Designing a minibinder against a metal-sensing repressor

The target is a metal-sensing transcriptional repressor from Actinomycetota.

Target sequence: METVEGNERGIETAGAPHGYIKEGDKEKLRNRLRRIEGQVRGLQRLVEEEAYCVDVLTQVASVVSALEKVGTIILRDHVEHCVRESIESGDRQKADEKVEELTAAVERFLRV

Starting binder sequence: PSKNKSLKEFEEEFKKMLKELKNAPKSDKEKKAEDTLEFIIDMIIDAIKNKDREQFKLALKFLREFIEAVIEIVKEEEEEEEQ

The two are predicted to dock like this:
């Protein structure tokens, strides 16, 4: 386990921050990532073979779509975890902080 | 079909779901809370897919309101158990 220290403001660092993945979803994510790995290997071969650019771009789009599905699972699990922690704490201010963290992360993603 | 439900339509639907959650019998509250959270999460995911910043902001507002409502429901249930 890795510990990350250095957050000065409002976030406890009593251990390395880590994501939360719902029970059972870890296996789903691993299988999806394994399939994506195969798709990326196929994309590498298309580039080596100098395949027509439309064929390459089609495969890129497929990989992006597959990664978006992975992101959906991760996001859903994280929001569910955030809600559970907020309810268990009973602290509206902590809940607001967690929602703001989610907001900032997603807004950064939406820019790209 | 319409690409986007209006923000007003999202607000009306959420307020209805939240009212139903608050008024539901205890036996139904867990299911209604799950349905309400699912609605919010789907709204977030859709906003990300469509890069809709206003829908995302509204969904986060709903999430805050939902969490507050569930906290109050849990507190009320704890008070009933102590009686």
């Amino acid at each position: 386990m890795e510990t990350v220290e250095g957050n000065e403001r409002g976030i406890e660092t009593a251990g390395a921050p880590h994501g939360y993945i719902k029970e059972g979803d870890k296996e789903k994510l691993r299988n999806r990532l394994r399939r994506i790995e195969g798709q990326v290997r196929g994309l590498q071969r298309l580039v080596e073979e100098e395949a027509y650019c439309v064929d390459v771009l089609t495969q890129v789009a497929s990989v992006v779509s597959a990664l978006e599905k992975v992101g959906t699972i991760i996001l859903r699990d994280h929001v569910e975890h955030c809600v559970r922690e907020s309810i268990e704490s009973g602290d509206r201010q902590k809940a607001d902080e967690k929602v703001e963290e989610l907001t900032a992360a997603v807004e950064r993603f939406l820019r790209v | 079909p319409s690409k986007n439900k209006s923000l007003k339509e999202f607000e009306e639907e959420f307020k209805k779901m939240l009212k139903e959650l608050k008024n539901a019998p205890k036996s139904d509250k867990e299911k209604k809370a799950e349905d309400t959270l699912e609605f919010i999460i789907d709204m977030i995911i859709d906003a990300i897919k469509n890069k809709d910043r206003e829908q995302f902001k509204l969904a986060l507002k709903f999430l805050r309101e939902f969490i507050e409502a569930v906290i109050e429901i849990v507190k009320e249930e704890e008070e009933e158990e102590e009686q």

All structures and binding effects described here are predicted by computation, not measured in a laboratory.

What happens when the binder's isoleucine 71, in helix 3, is mutated to leucine? The prediction is essentially unchanged. Isoleucine rests against the target's Gly90, while leucine, branched farther from the backbone, also reaches Ile87 and Arg92. The wider reach brings no clear benefit, so the starting design remains the reference, the best so far and the basis for the next mutation.

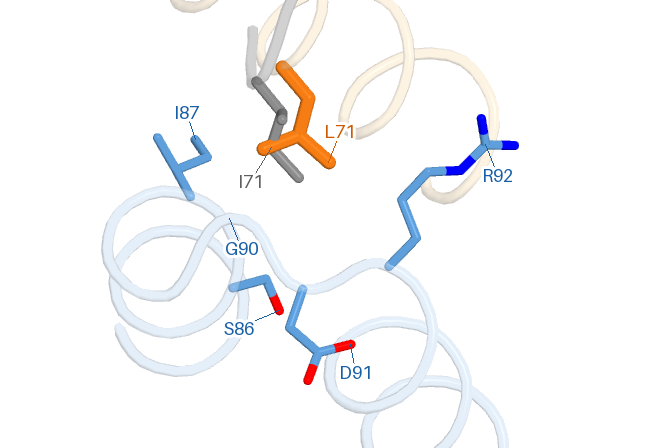
Binder isoleucine 71 to leucine near the target's Ile87, Gly90 and Arg92, with the old side chain gray, the new one orange and target residues blue. In every panel, a dashed line is a polar contact in that particular model; the text counts only contacts that most of the models share.

How does the design respond to changing glutamate 68, on the same helix, to leucine? It comes out level in the prediction. Glutamate forms a salt bridge with the target's Arg92, whereas leucine simply lies against that arginine, perhaps offsetting the lost attraction. The binder's Glu38 also loses its salt bridge to the target's Arg76. The reference stays.

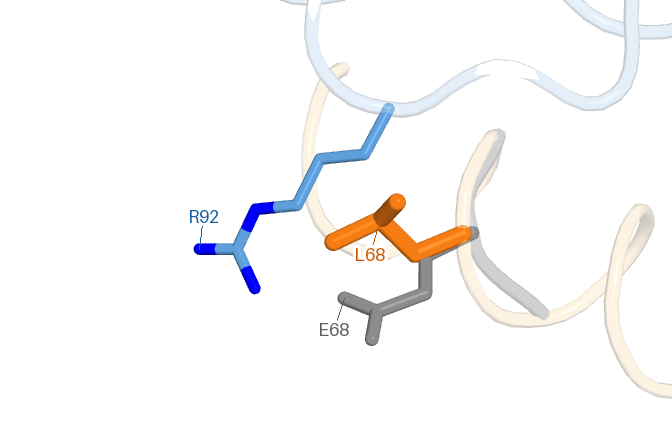
Binder glutamate 68 to leucine, beside the target's Arg92.

Does it matter if arginine 53, in the binder's helix 3, becomes lysine? The modelled interaction holds steady. Both side chains are positive and neither keeps a lasting contact with the target here, so arginine stays.

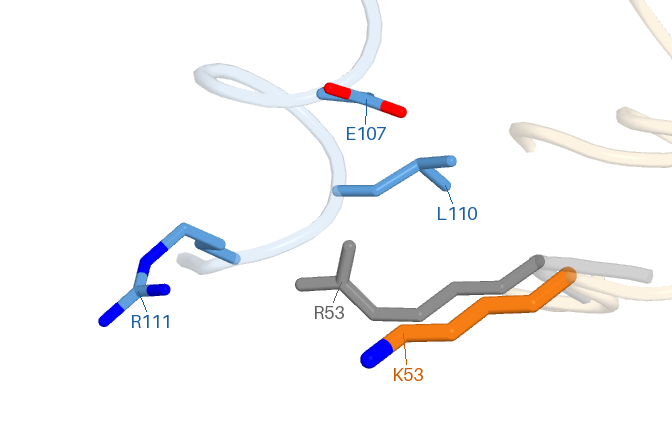
Binder arginine 53 to lysine, with the target's Glu107, Leu110 and Arg111.

What about valine 70 to methionine, farther along helix 3? The modelled interface improves. Both residues touch the target's Ile87, but methionine is longer and more flexible, and may fit that hydrophobic side chain more closely. The binder's Phe66 also gains contact with the target's Val83. This design becomes the reference.

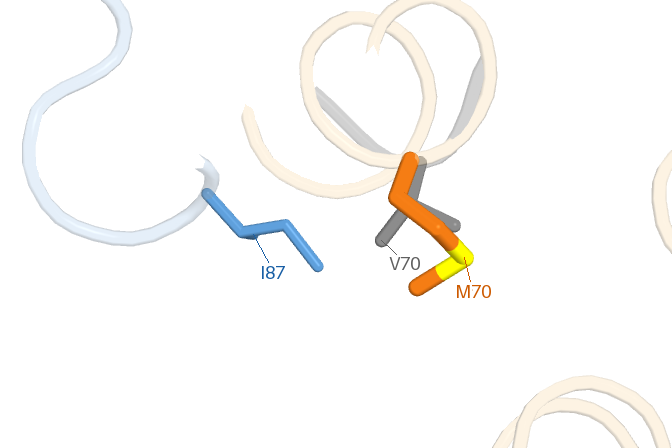
Binder valine 70 to methionine, beside the target's Ile87.

What follows from combining isoleucine 41 to arginine, in helix 2, with arginine 53 to proline? The design falls far behind in the prediction, and the binder can no longer be placed reliably on the target. In the reference, Ile41 nestles against the target's Arg76, Val79 and Glu80, and Arg53 now touches its Val112. Arginine at 41 might crowd a positive charge against Arg76, while proline might distort helix 3. Their effects cannot be separated, and neither is kept.

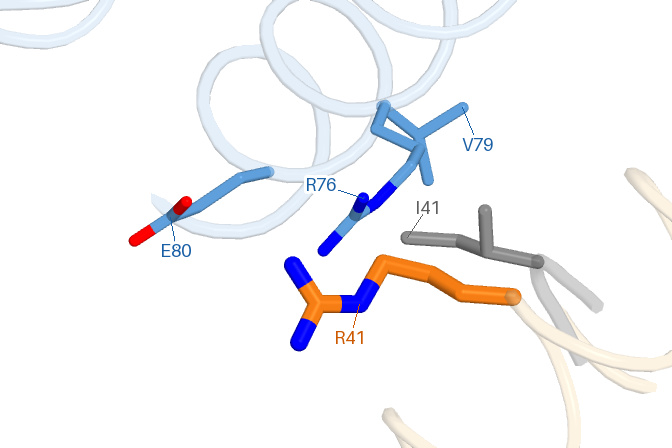
Binder isoleucine 41 to arginine, with the target's Arg76, Val79 and Glu80.

How does the binder fare with glutamate 68 changed to tyrosine? It comes out ahead in the prediction. In the current reference, Glu68 sits close to the target's Asp96, which is also negative. Tyrosine removes that pairing, lies against the target's Arg92 and Asp96, and hydrogen bonds to Asp96. The binder's Ile45 also gains contact with the target's Arg76. Since leucine made no difference earlier, the ring and its hydroxyl probably offer more than removal of the charge alone. Tyr68 joins Met70 in the reference.

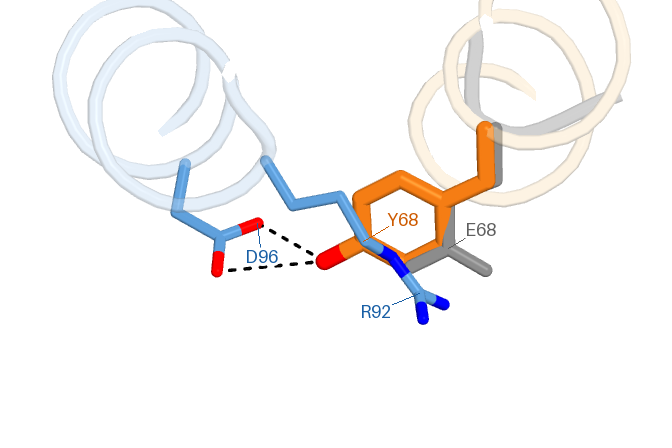
Binder glutamate 68 to tyrosine, with the target's Arg92 and Asp96.

What is the effect of isoleucine 41 to asparagine? The modelled interaction gets weaker. Asparagine still touches the target's Arg76 and Val79, but loses Glu80. A small polar amide is likely a poor cover for the valine and the hydrocarbon portions of its charged neighbours. Isoleucine stays.

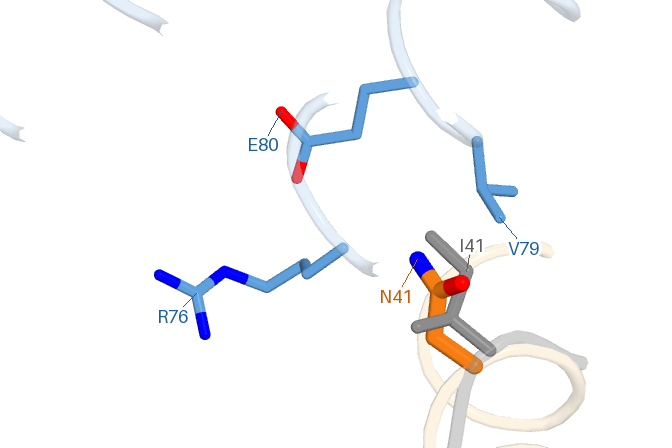
Binder isoleucine 41 to asparagine, with the target's Arg76, Val79 and Glu80.

And if isoleucine 41 becomes leucine? The predicted binding is about the same. Leucine keeps the contacts with the target's Arg76, Val79 and Glu80, while the binder's Leu60 and Leu63 pick up the target's Val99 and Val79, respectively. Hydrophobic bulk seems to matter more here than exact branching. The reference is unchanged.

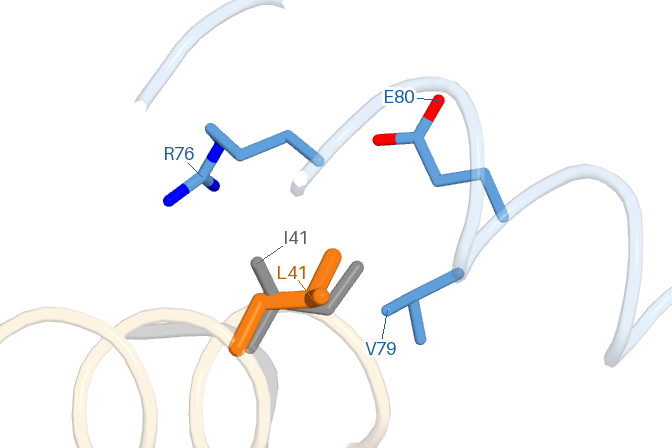
Binder isoleucine 41 to leucine, with the target's Arg76, Val79 and Glu80.

Where does tyrosine 68 to lysine leave the design? It comes out behind in the prediction. Lysine might seem a natural partner for the target's Asp96, but it loses both the packing and the hydrogen bond there. It lies instead against the target's Arg92, where like charges probably repel. The binder's Leu63 gains the target's Val99, but Ile45 loses Arg76. Tyrosine is retained.

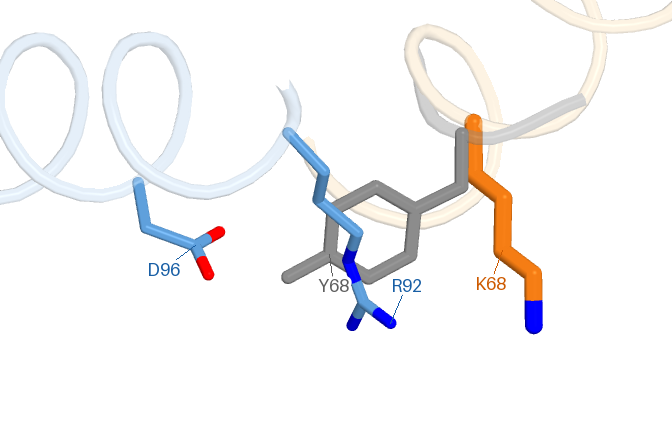
Binder tyrosine 68 to lysine, with the target's Arg92 and Asp96.

What does isoleucine 44 to glutamate do in the binder's helix 2? The modelled interface deteriorates sharply. Isoleucine only grazes the target's Leu75, glutamate only grazes its Val79, and the binder's Leu63 gains contact with Val79. These small changes do not explain so large a loss. One possibility is the cost of stranding a charge in hydrophobic surroundings. The mutation is dropped.

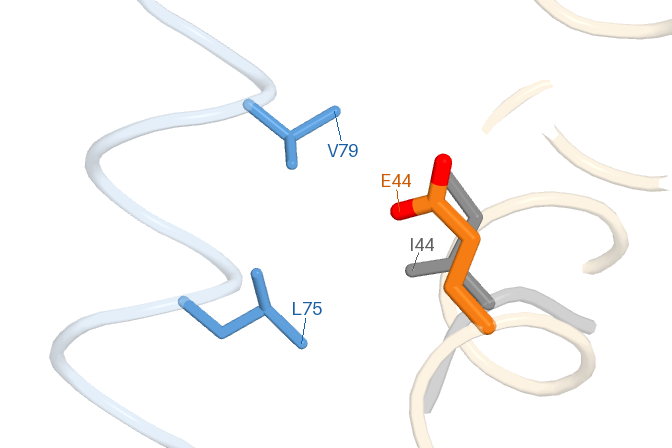
Binder isoleucine 44 to glutamate, with the target's Leu75 and Val79.

How do leucine 37 to methionine, in helix 2, and leucine 60 to methionine, in helix 3, perform together? The prediction hardly moves. Met37 touches the target's Glu80 and Val83 just as leucine does, and Met60 keeps the target's Thr103 while adding Leu102. Both swaps preserve hydrophobic character, which may be why the pair is tolerated. The reference keeps its leucines.

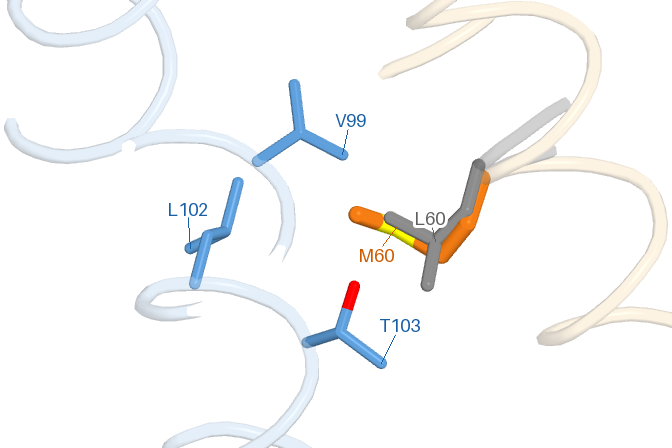
Binder leucine 60 to methionine, with the target's Val99, Leu102 and Thr103.

Does aspartate 42 to glutamate, in helix 2, make a difference? The modelled interaction is no stronger or weaker to speak of. Either acid forms a salt bridge with the target's Arg76, whose flexible side chain can presumably accommodate the extra length. Aspartate stays.

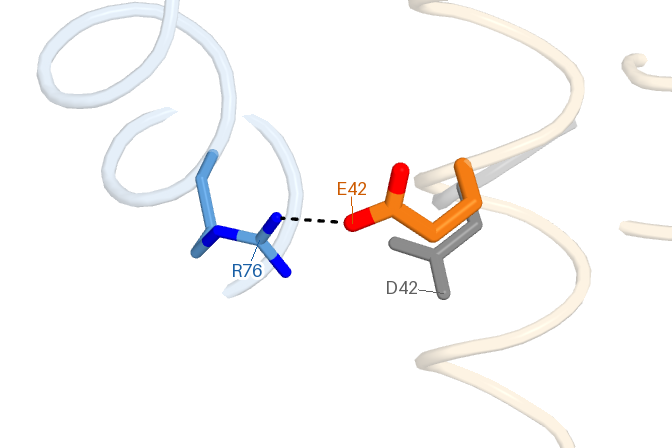
Binder aspartate 42 to glutamate, beside the target's Arg76.

What happens when isoleucine 41 to leucine is paired with tyrosine 68 to methionine? The modelled interaction gets weaker. Leu41 preserves the contacts with the target's Arg76, Val79 and Glu80, and the binder's Leu63 again gains Val79. Met68 lies against the target's Arg92 and Asp96, but lacks tyrosine's hydrogen bond. Because Leu41 alone was neutral on this same reference, losing the tyrosine is the likelier cause. Neither mutation is kept.

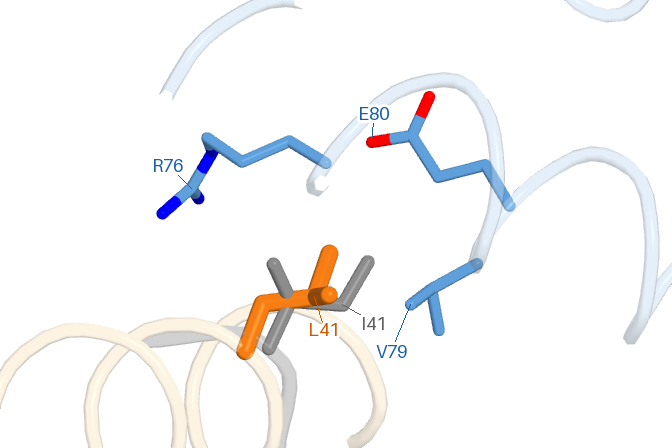
Binder isoleucine 41 to leucine, one of the paired mutations, with the target's Arg76, Val79 and Glu80.

What comes of isoleucine 48 to valine, in helix 2, together with lysine 57 to tyrosine, in helix 3? This design comes out ahead in the prediction. Ile48 presses on the target's Val106, whereas the smaller valine only brushes Leu75, Val106, Phe109 and Leu110. Lys57 has no stable partner, but tyrosine rests against the target's Glu107 and hydrogen bonds to it.

Elsewhere, the binder's Ile44 gains the target's Val79, and its Lys51 touches Leu110 and hydrogen bonds to the backbone of Phe109, although Leu60 loses the target's Thr103. The gain could come from tyrosine's new contact, from valine making room for a closer approach, or from both. The two mutations enter the reference together.

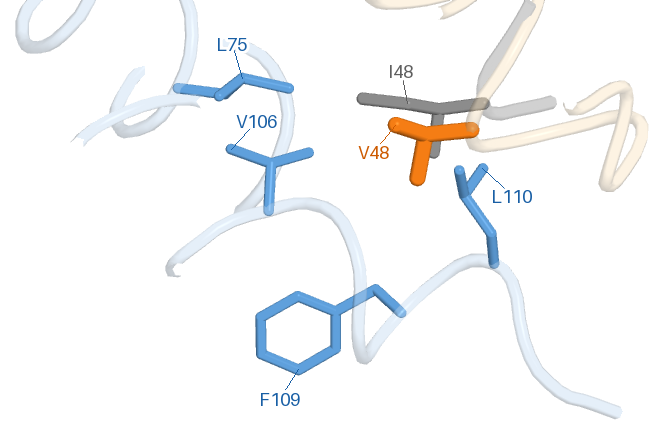
Binder isoleucine 48 to valine, with the target's Leu75, Val106, Phe109 and Leu110.

Does lysine 22 to glutamate, in the binder's helix 1, alter anything? The prediction stays about where it was. The charge is reversed, but neither side chain holds a contact with the target, so the interface probably feels little of it. Lysine remains.

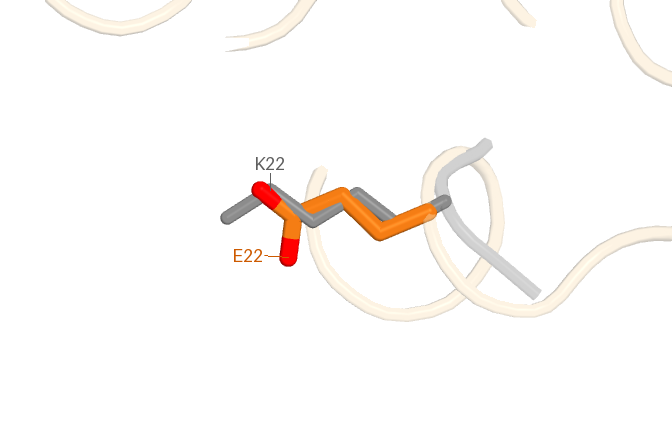
Binder lysine 22 to glutamate, with no target residue close enough to be drawn.

How does the design take aspartate 42 to proline? It finishes roughly even in the prediction. The salt bridge to the target's Arg76 disappears, proline finds no steady partner, and the binder's Lys51 loses a hydrogen bond to the backbone of the target's Arg111. Proline also tends to strain helices, so the tolerance is not explained by the contacts, though it suggests this salt bridge is dispensable. The reference keeps aspartate.

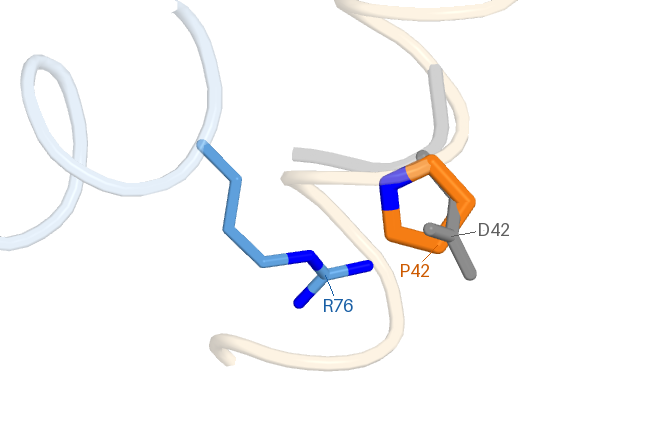
Binder aspartate 42 to proline, beside the target's Arg76.

What results from glutamate 72 to glutamine, in helix 3? The modelled interface is much as before. Glutamate merely skims the target's Arg92, so there is probably little to lose when neutral glutamine makes no lasting contact. The binder's Ile45 gains the target's Leu75 without clear benefit, and the reference stands.

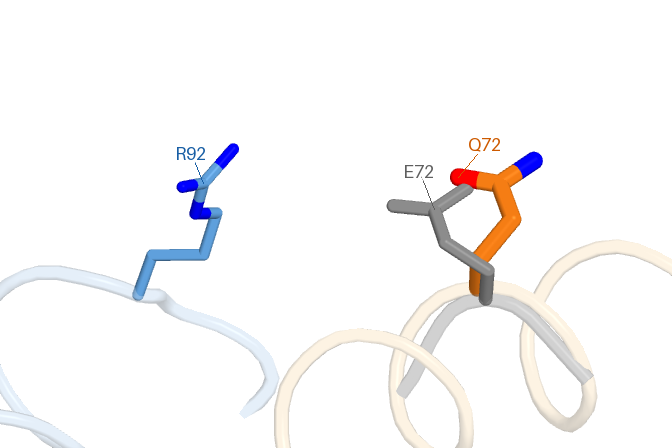
Binder glutamate 72 to glutamine, near the target's Arg92.

The best design overall carries valine 70 to methionine, glutamate 68 to tyrosine, isoleucine 48 to valine and lysine 57 to tyrosine. It comes out far ahead of the start in the prediction, and its interface is modelled with confidence.

Final binder sequence: PSKNKSLKEFEEEFKKMLKELKNAPKSDKEKKAEDTLEFIIDMIIDAVKNKDREQFYLALKFLREFIYAMIEIVKEEEEEEEQ

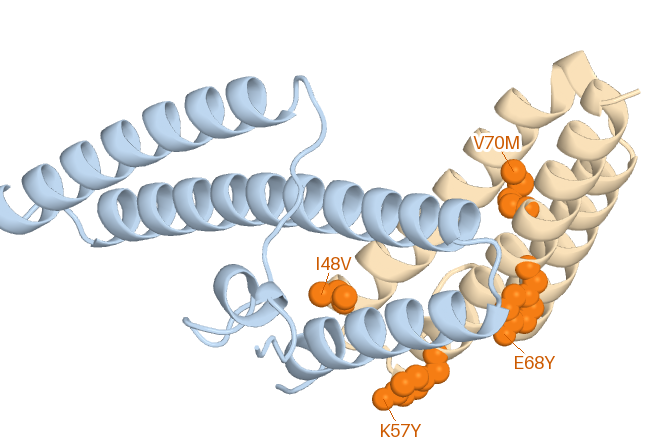
The whole final complex, with the target pale blue, the binder pale orange and the side chains that differ from the start as orange spheres.

For this target, the predictions favor hydrophobic side chains on binder helices 2 and 3, laid against the target's helical surface. Isoleucine or leucine at binder position 41 covers the target's Arg76, Val79 and Glu80, with Ile44 and Ile45 alongside. The binder's Leu37, Leu63, Phe66 and Ile67 gather around the target's Val83, methionine at 70 is preferred to valine against Ile87, and Phe56 spans the target's Thr103, Val106, Glu107 and Leu110.

Among the polar contacts, the predictions favor tyrosine at binder position 68, where it can both lie against the target's Arg92 and hydrogen bond to Asp96. Tyr57 meets the target's Glu107 similarly, though it is supported only in combination with Val48. The binder's Arg64 forms salt bridges with the target's Asp96 and Glu100, and Lys51 hydrogen bonds to the backbone near the target's C-terminus, but neither is tested by mutation.

The predictions disfavor asparagine at binder position 41, lysine or probably methionine in place of Tyr68, and especially glutamate at 44 or the combination of Arg41 and Pro53. They give little reason to adjust positions 22, 42 or 72, and favor chemistry that matches the local target surface over simply adding contacts.